# Nanobody mutations at a helical surface of a DNA polymerase III delta subunit-like protein

The binder covers a largely helical surface, with exposed leucines and isoleucines bordered by polar and charged side chains. This surface belongs to the DNA polymerase III delta subunit-like C-terminal domain-containing protein of a Clostridiales bacterium.

Target sequence, possibly a single domain: MYKFFRNIYIVNICIKDNLENSIALILKLKQNQTFLINKYIKIAKMFGEKKLKYILNELNEIDEMYKQGDENANYRLKNLIVLI

Starting nanobody, 125 residues: QVQLVESGGGSVQAGGSLRLSCAASGRGFSKYVLAWFRQAPGKERENVAVILRSGGVTYYAESVKGRFTISRDNAKNTVYLQMNSLKPEDTAVYYCAAMSVTSGKINSPSSYDYWGQGTQVTVSS

Computed backbone of the complex, before any changes:
């Protein structure tokens, strides 16, 4: 989940910078993975930069909660999924 | 319409560190994609790192990934290259570059409109 939204965030920034032709390079996509670019562009346009930053920050916090054995981690993850 | 001046180059032993700075003068620093390139004797100029103008997205050549860090400070109109774990293969003239019109790939020298004069980095074994 984190890696997917990290890639969507990167694509969102590339669109804003008018660098769609560099998406494959920045994401290190192999030649057989370039079909993903249009899918990622479509998804990136559905999210705003603020929402993507929020999602990524939450996923990091939830990961830290799991590492520390915090029992609320599952509840916080469920709440995040509802907002997505 | 931007002028770029690199500094911080020098000689260092392998395993050492250097921090390069590139000061920009002129308007619109925050609107540029910024990059570091390098050119060793007898070789073509190659991309080292790129930093996009929004959101802080970066790109690194595989040969420097994990050792070099590009950053920018828009308040100081400056882009930096922190170079750690230097190898003799990193010996080159390092150039700062800016792209005002996004029409090519970020790792291609032909995509960049403005260039500094370069700063020499020499890494001895």
């Amino acid at each position: 989940m984190y890696k997917f939204f990290r890639n969507i965030y990167i694509v969102n920034i590339c669109i804003k910078d008018n660098l769609e032709n560099s998406i494959a390079l920045i994401l290190k996509l192999k030649q057989n993975q370039t079909f993903l670019i249009n899918k990622y562009i479509k998804i990136a346009k559905m999210f705003g930069e603020k929402k993507l930053k929020y999602i990524l920050n939450e996923l990091n916090e939830i990961d830290e909660m799991y590492k520390q054995g915090d029992e609320n981690a599952n509840y916080r993850l469920k709440n995040l999924i509802v907002l997505i | 319409q931007v002028q770029l001046v690199e500094s911080g180059g020098g000689s260092v032993q392998a395993g050492g560190s250097l921090r390069l700075s590139c000061a920009a003068s002129g308007r619109g620093f925050s609107k540029y994609v910024l990059a570091w390139f390098r050119q060793a004797p007898g070789k073509e100029r190659e991309n080292v790192a790129v930093i996009l103008r929004s959101g802080g997205v970066t790109y690194y050549a595989e040969s420097v990934k994990g050792r070099f860090t590009i950053s920018r400070d828009n308040a100081k109109n400056t882009v930096y290259l922190q170079m750690n774990s230097l190898k003799p293969e990193d010996t080159a003239v390092y150039y700062c570059a800016a792209m005002s019109v996004t029409s090519g790939k970020i790792n291609s020298p032909s995509s960049y409109d403005y260039w500094g004069q370069g700063t020499q980095v020499t890494v001895s074994s």

Residues are numbered sequentially along each chain. All structures and binding outcomes here are computed predictions, not measurements.

Initially, CDR2 residues L52, V57 and Y59 rest against the target's I10, I13, L19 and L25, while R53 pairs with target D17. CDR3 covers the target from N18 to I26, and framework E62 pairs with target K28. Each mutant is built on and compared with the incumbent, the best design so far.

## 1. R53Y+G104S

R53Y+G104S is predicted to weaken binding greatly. Tyrosine cannot reproduce the salt bridge from R53 to target D17, and serine may restrict the CDR3 backbone where G104 hydrogen-bonds to target N21. No reliable pose emerges, so both explanations are inferences.

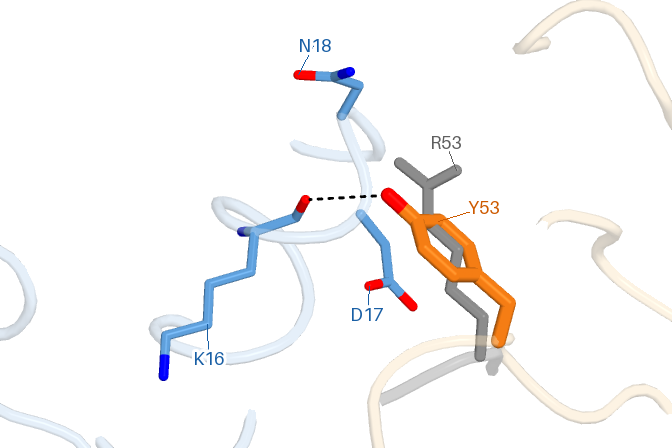
R53Y near target K16, D17 and N18, with the old side chain gray, the new one orange and target residues blue. Only one of the repeated predictions is pictured each time, with dashes for its possible hydrogen bonds; some don't hold up in repeat predictions, and the text doesn't count them.

## 2. S54R+G55Y

With S54R+G55Y, the modelled interface deteriorates. These CDR2 positions previously made little contact. R54 now pairs with target D17 and E49, while Y55 lies against target Y9, I13 and K53 and hydrogen-bonds to E49. However, R54 approaches the like-charged target K16, R53 loses its backbone bond to D17, and V57 leaves I13. These costs may outweigh the additions.

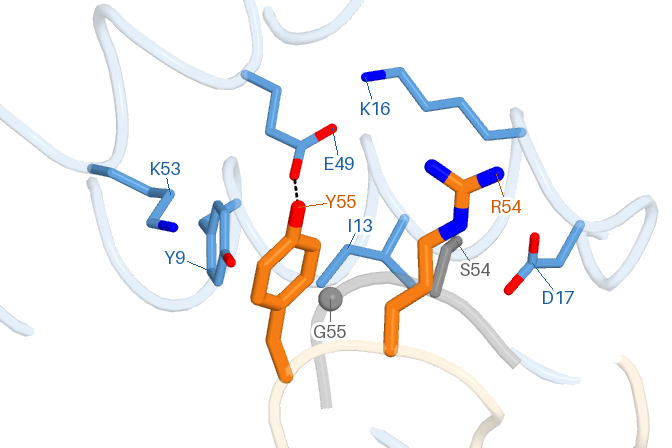
S54R and G55Y among target Y9, I13, K16, D17, E49 and K53.

## 3. G55T+T102S

G55T+T102S leaves predicted binding essentially unchanged, and is not retained. T55, like glycine, finds no lasting contact. In CDR3, S102 preserves threonine's packing against target N18 and L19 and its bond to the N18 backbone. Added hydrogen bonds, from S102 to the target D17 backbone and from S54 to target Y9, bring no evident benefit.

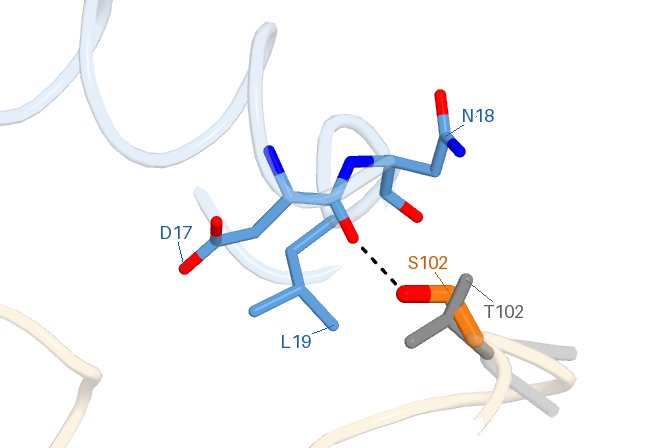
T102S beside target D17, N18 and L19.

## 4. G55K+I106Y

G55K+I106Y is a far poorer predicted binder, with no dependable pose. G55 had no stable contact, but CDR3 residue I106 nestled among target L19, S22, L25 and I26. Tyrosine may be too bulky there, although the lysine could also be responsible.

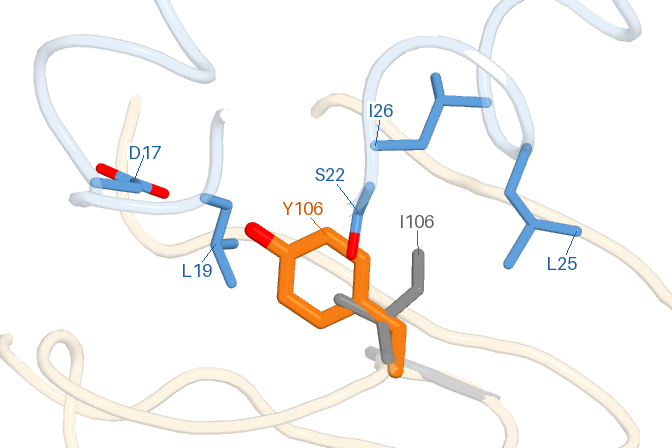
I106Y, superimposed on the incumbent's pose, with target D17, L19, S22, L25 and I26.

## 5. G56D+I106V

The modelled interaction gets stronger with G56D+I106V, which becomes the incumbent. Where glycine offered no steady contact, D56 in CDR2 packs against target Y9 and hydrogen-bonds to it. The shorter V106 gives up target L25 but retains L19, I26 and the backbone bond to S22, while Y59 gains target I26. The new polar contact is a plausible contributor, but neither mutation is tested alone.

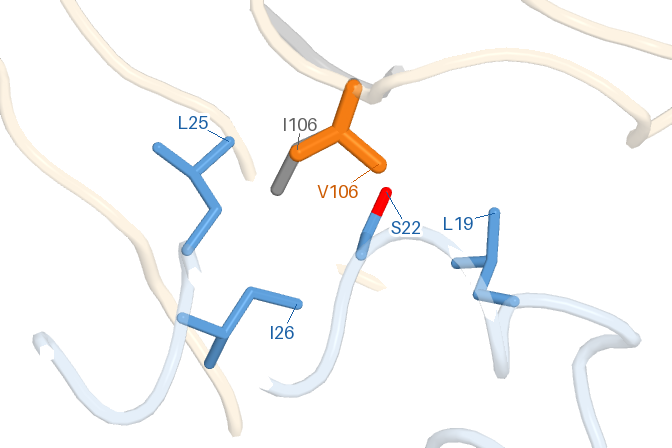
I106V among target L19, S22, L25 and I26.

## 6. S54T+T102S

S54T+T102S is predicted to bind much more tightly and is carried forward. T54 touches target I13, as serine did. S102 releases target L19 and shifts its hydrogen bond from the target's D17 backbone to that of N18.

Around them, CDR1 residue V33 reaches L19, and salt bridges form from binder R53 to target E49 and from binder D56 to target K53. L52 and V57 leave I13, and R53 loses its backbone bond to D17. A subtle repositioning may explain the gain, which cannot be assigned to either mutation alone.

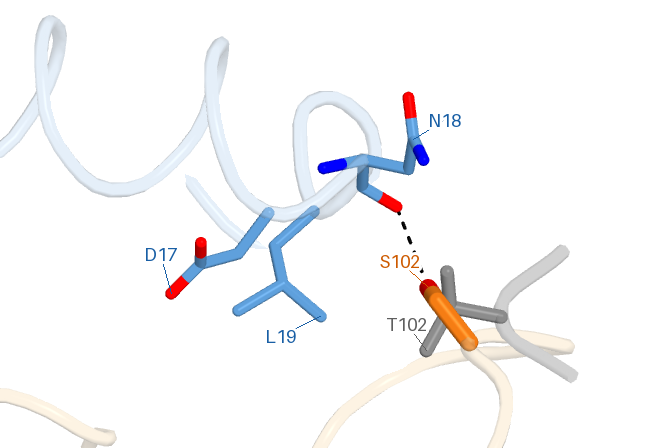
T102S next to target D17, N18 and L19.

## 7. S100N+K105L

S100N+K105L is predicted to weaken binding. Both CDR3 positions are peripheral: 100 has no persistent contact before or after, and 105 only grazes target N21 and S22 as either residue. S102 stops packing against target N18, but the contacts otherwise explain little.

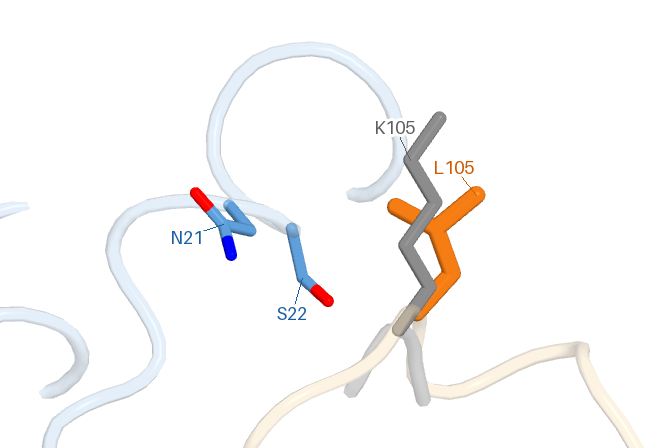
K105L near target N21 and S22.

## 8. R53F+D56Q

The modelled interface deteriorates sharply with R53F+D56Q, and no trustworthy pose remains. R53 paired with target D17 and E49, while D56 engaged target Y9 and K53. Neutral replacements can form none of these salt bridges, suggesting that charge complementarity helps anchor CDR2.

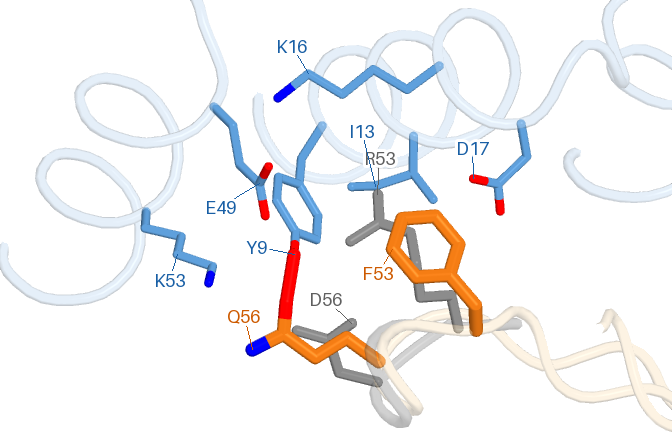
R53F and D56Q with target Y9, I13, K16, D17, E49 and K53.

## 9. Y59Q+V106D

Y59Q+V106D is predicted to bind far more weakly. Y59 lay against target L25 and K28, and V106 against target S22 and I26. The mutant cannot be placed confidently, but removing an aromatic ring and putting a carboxylate beside nonpolar I26 would both be expected to disrupt packing.

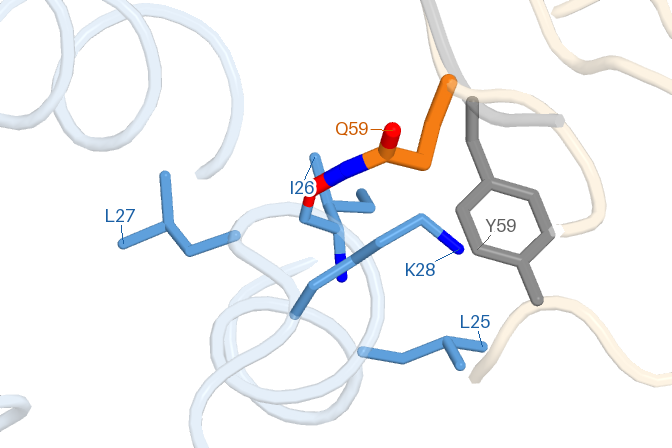
Y59Q beside target L25, I26, L27 and K28.

## 10. D56W+Y59S

For D56W+Y59S, the modelled interaction gets much weaker. W56 still touches target Y9 but lacks aspartate's hydrogen bond and its salt bridge to target K53. S59 merely brushes target L25 and I26, and binder Y60 and E62 both lose target K28. S102 and V106 replace V33 against target L19, apparently without compensating.

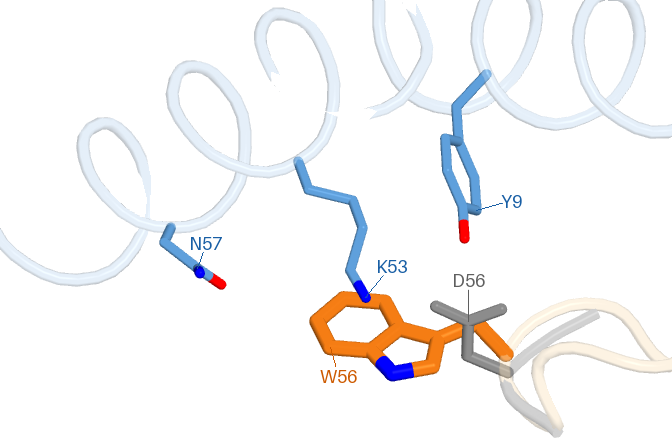
D56W near target Y9, K53 and N57.

## 11. V33M+K105S

V33M+K105S is a much poorer predicted binder. M33 keeps valine's contact with target L19, and position 105 remains marginal. Although V106 gains L19, L52 leaves target I26, and both the Y60 backbone bond and the E62 salt bridge to target K28 disappear. The longer methionine may displace the binder, though S105 could contribute.

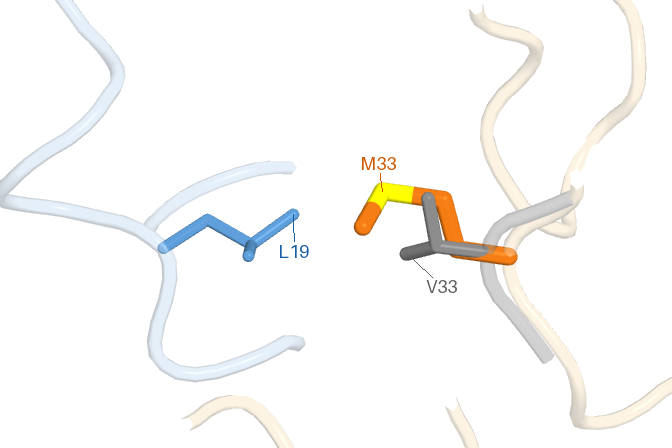
V33M beside target L19.

## 12. T54I+K105H

T54I+K105H is predicted to weaken binding substantially. I54 retains threonine's contact with target I13. H105, unlike the loosely touching lysine, packs against target N21 and bonds to its backbone. Yet V106 replaces V33 on target L19, and the bridges from R53 to target E49 and from D56 to target K53 vanish. Larger residues at 54 may disturb this charged region.

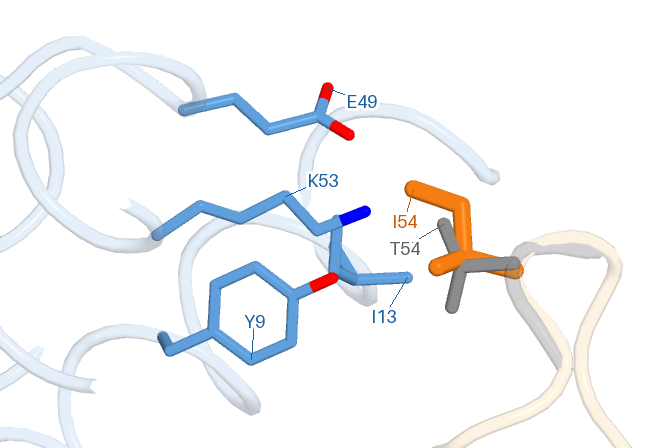
T54I with target Y9, I13, E49 and K53.

## 13. S102T+G104K

With S102T+G104K, the modelled interface deteriorates greatly. The restored threonine bonds to the target's D17 backbone instead of N18 and widens its packing to D17 and L19. K104 makes a backbone bond to target S22, which glycine only skimmed. S103 also bonds to N18, and V106 takes over L19 from V33. The added contacts do not explain the decline; lysine may strain a loop suited to glycine.

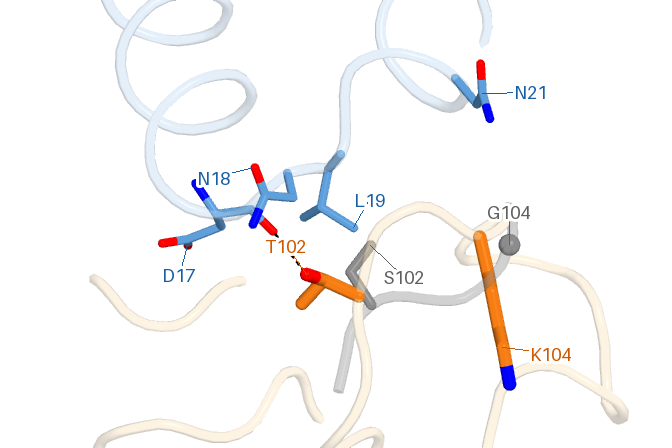
S102T and G104K near target D17, N18, L19 and N21.

## 14. L52T+S102E

L52T+S102E is predicted to bind more weakly. In CDR2, T52 trades leucine's contacts with target L19 and I26 for I13, which T54 leaves. E102 loses serine's hold on target N18. R53 gains hydrogen bonds to target K16 and D17 but loses E49, while D56 loses target K53 and approaches the like-charged E49. Both packing and charge pairing appear to suffer.

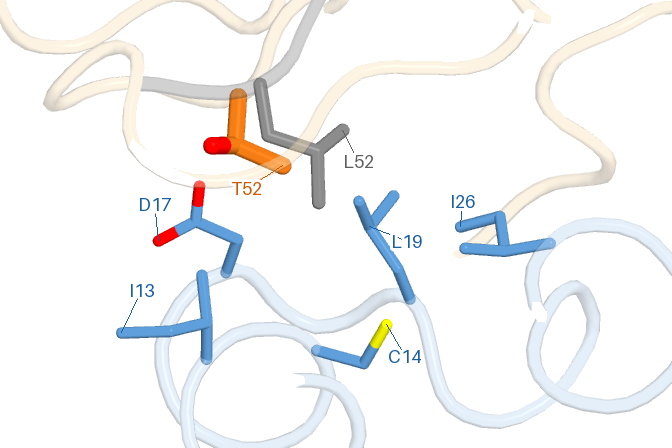
L52T among target I13, C14, D17, L19 and I26.

## 15. T58Y+N107F

The modelled interaction gets far weaker with T58Y+N107F, which yields no credible pose. T58 in CDR2 scarcely touched target I26, and N107 in CDR3 rested on target L25. Aromatic rings might suit such nonpolar neighbors, but one or both may lack room.

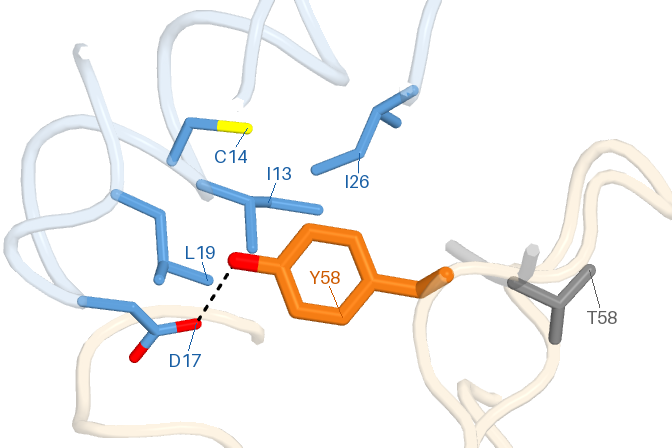
T58Y with target I13, C14, D17, L19 and I26.

## 16. R53G+Y59D

R53G+Y59D is a far poorer predicted binder, with its placement unresolved. Glycine removes the side chain bridging target D17 and E49, and aspartate replaces the ring lying on target L25 and K28 with a short, charged group. Either change could undermine CDR2 binding.

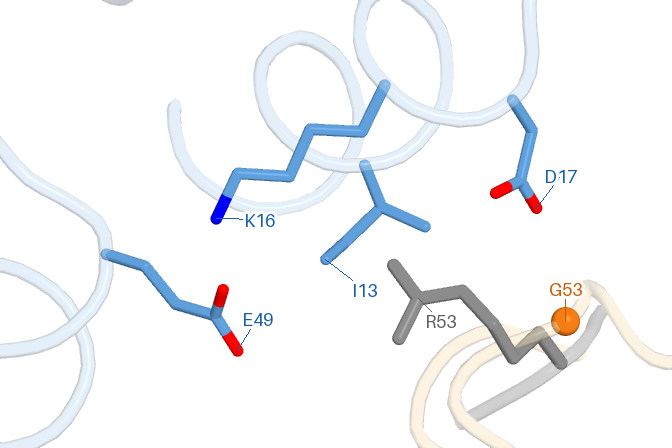
R53G near target I13, K16, D17 and E49.

## What the predictions favor

The best design is mutant 6, carrying S54T+G56D+T102S+I106V. It has a confidently modelled interface and is predicted to bind much more tightly than the starting nanobody.

Final sequence: QVQLVESGGGSVQAGGSLRLSCAASGRGFSKYVLAWFRQAPGKERENVAVILRTGDVTYYAESVKGRFTISRDNAKNTVYLQMNSLKPEDTAVYYCAAMSVSSGKVNSPSSYDYWGQGTQVTVSS

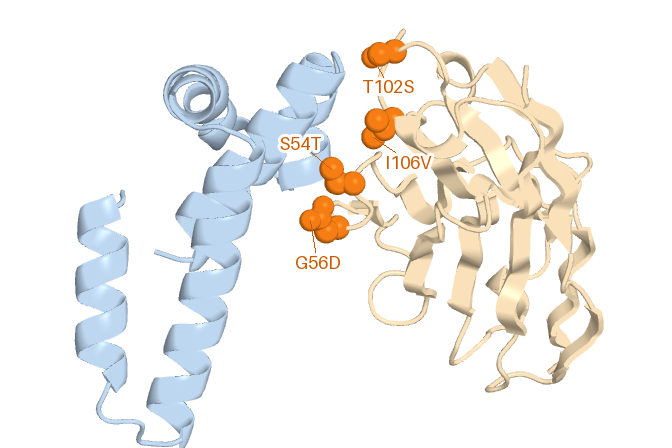
The final complex, with the target pale blue, the binder pale orange and side chains differing from the start as orange spheres.

Because mutations came in pairs, individual preferences are inferred. The predictions favor complementary charges: binder R53 for target D17 and E49, D56 for target K53 and Y9, and E62 for target K28. Moderate aliphatic side chains suit the nonpolar patch, with binder V33 and L52 on target L19, L52 and V106 on I26, and V57 on Y9 and I10. Aromatic Y59 covers target L25 and K28, with N107 also on L25. Compact hydroxyl residues fit at 54, against target I13, and at 102, against target N18, and glycine appears preferable at 104.

The predictions argue against neutralizing R53 or D56, replacing Y59 with a smaller polar residue, putting an acid at 102 or 106, and adding bulk at 33, 54 or 106. Extra contacts appear to offer little when they displace the existing salt bridges and packing.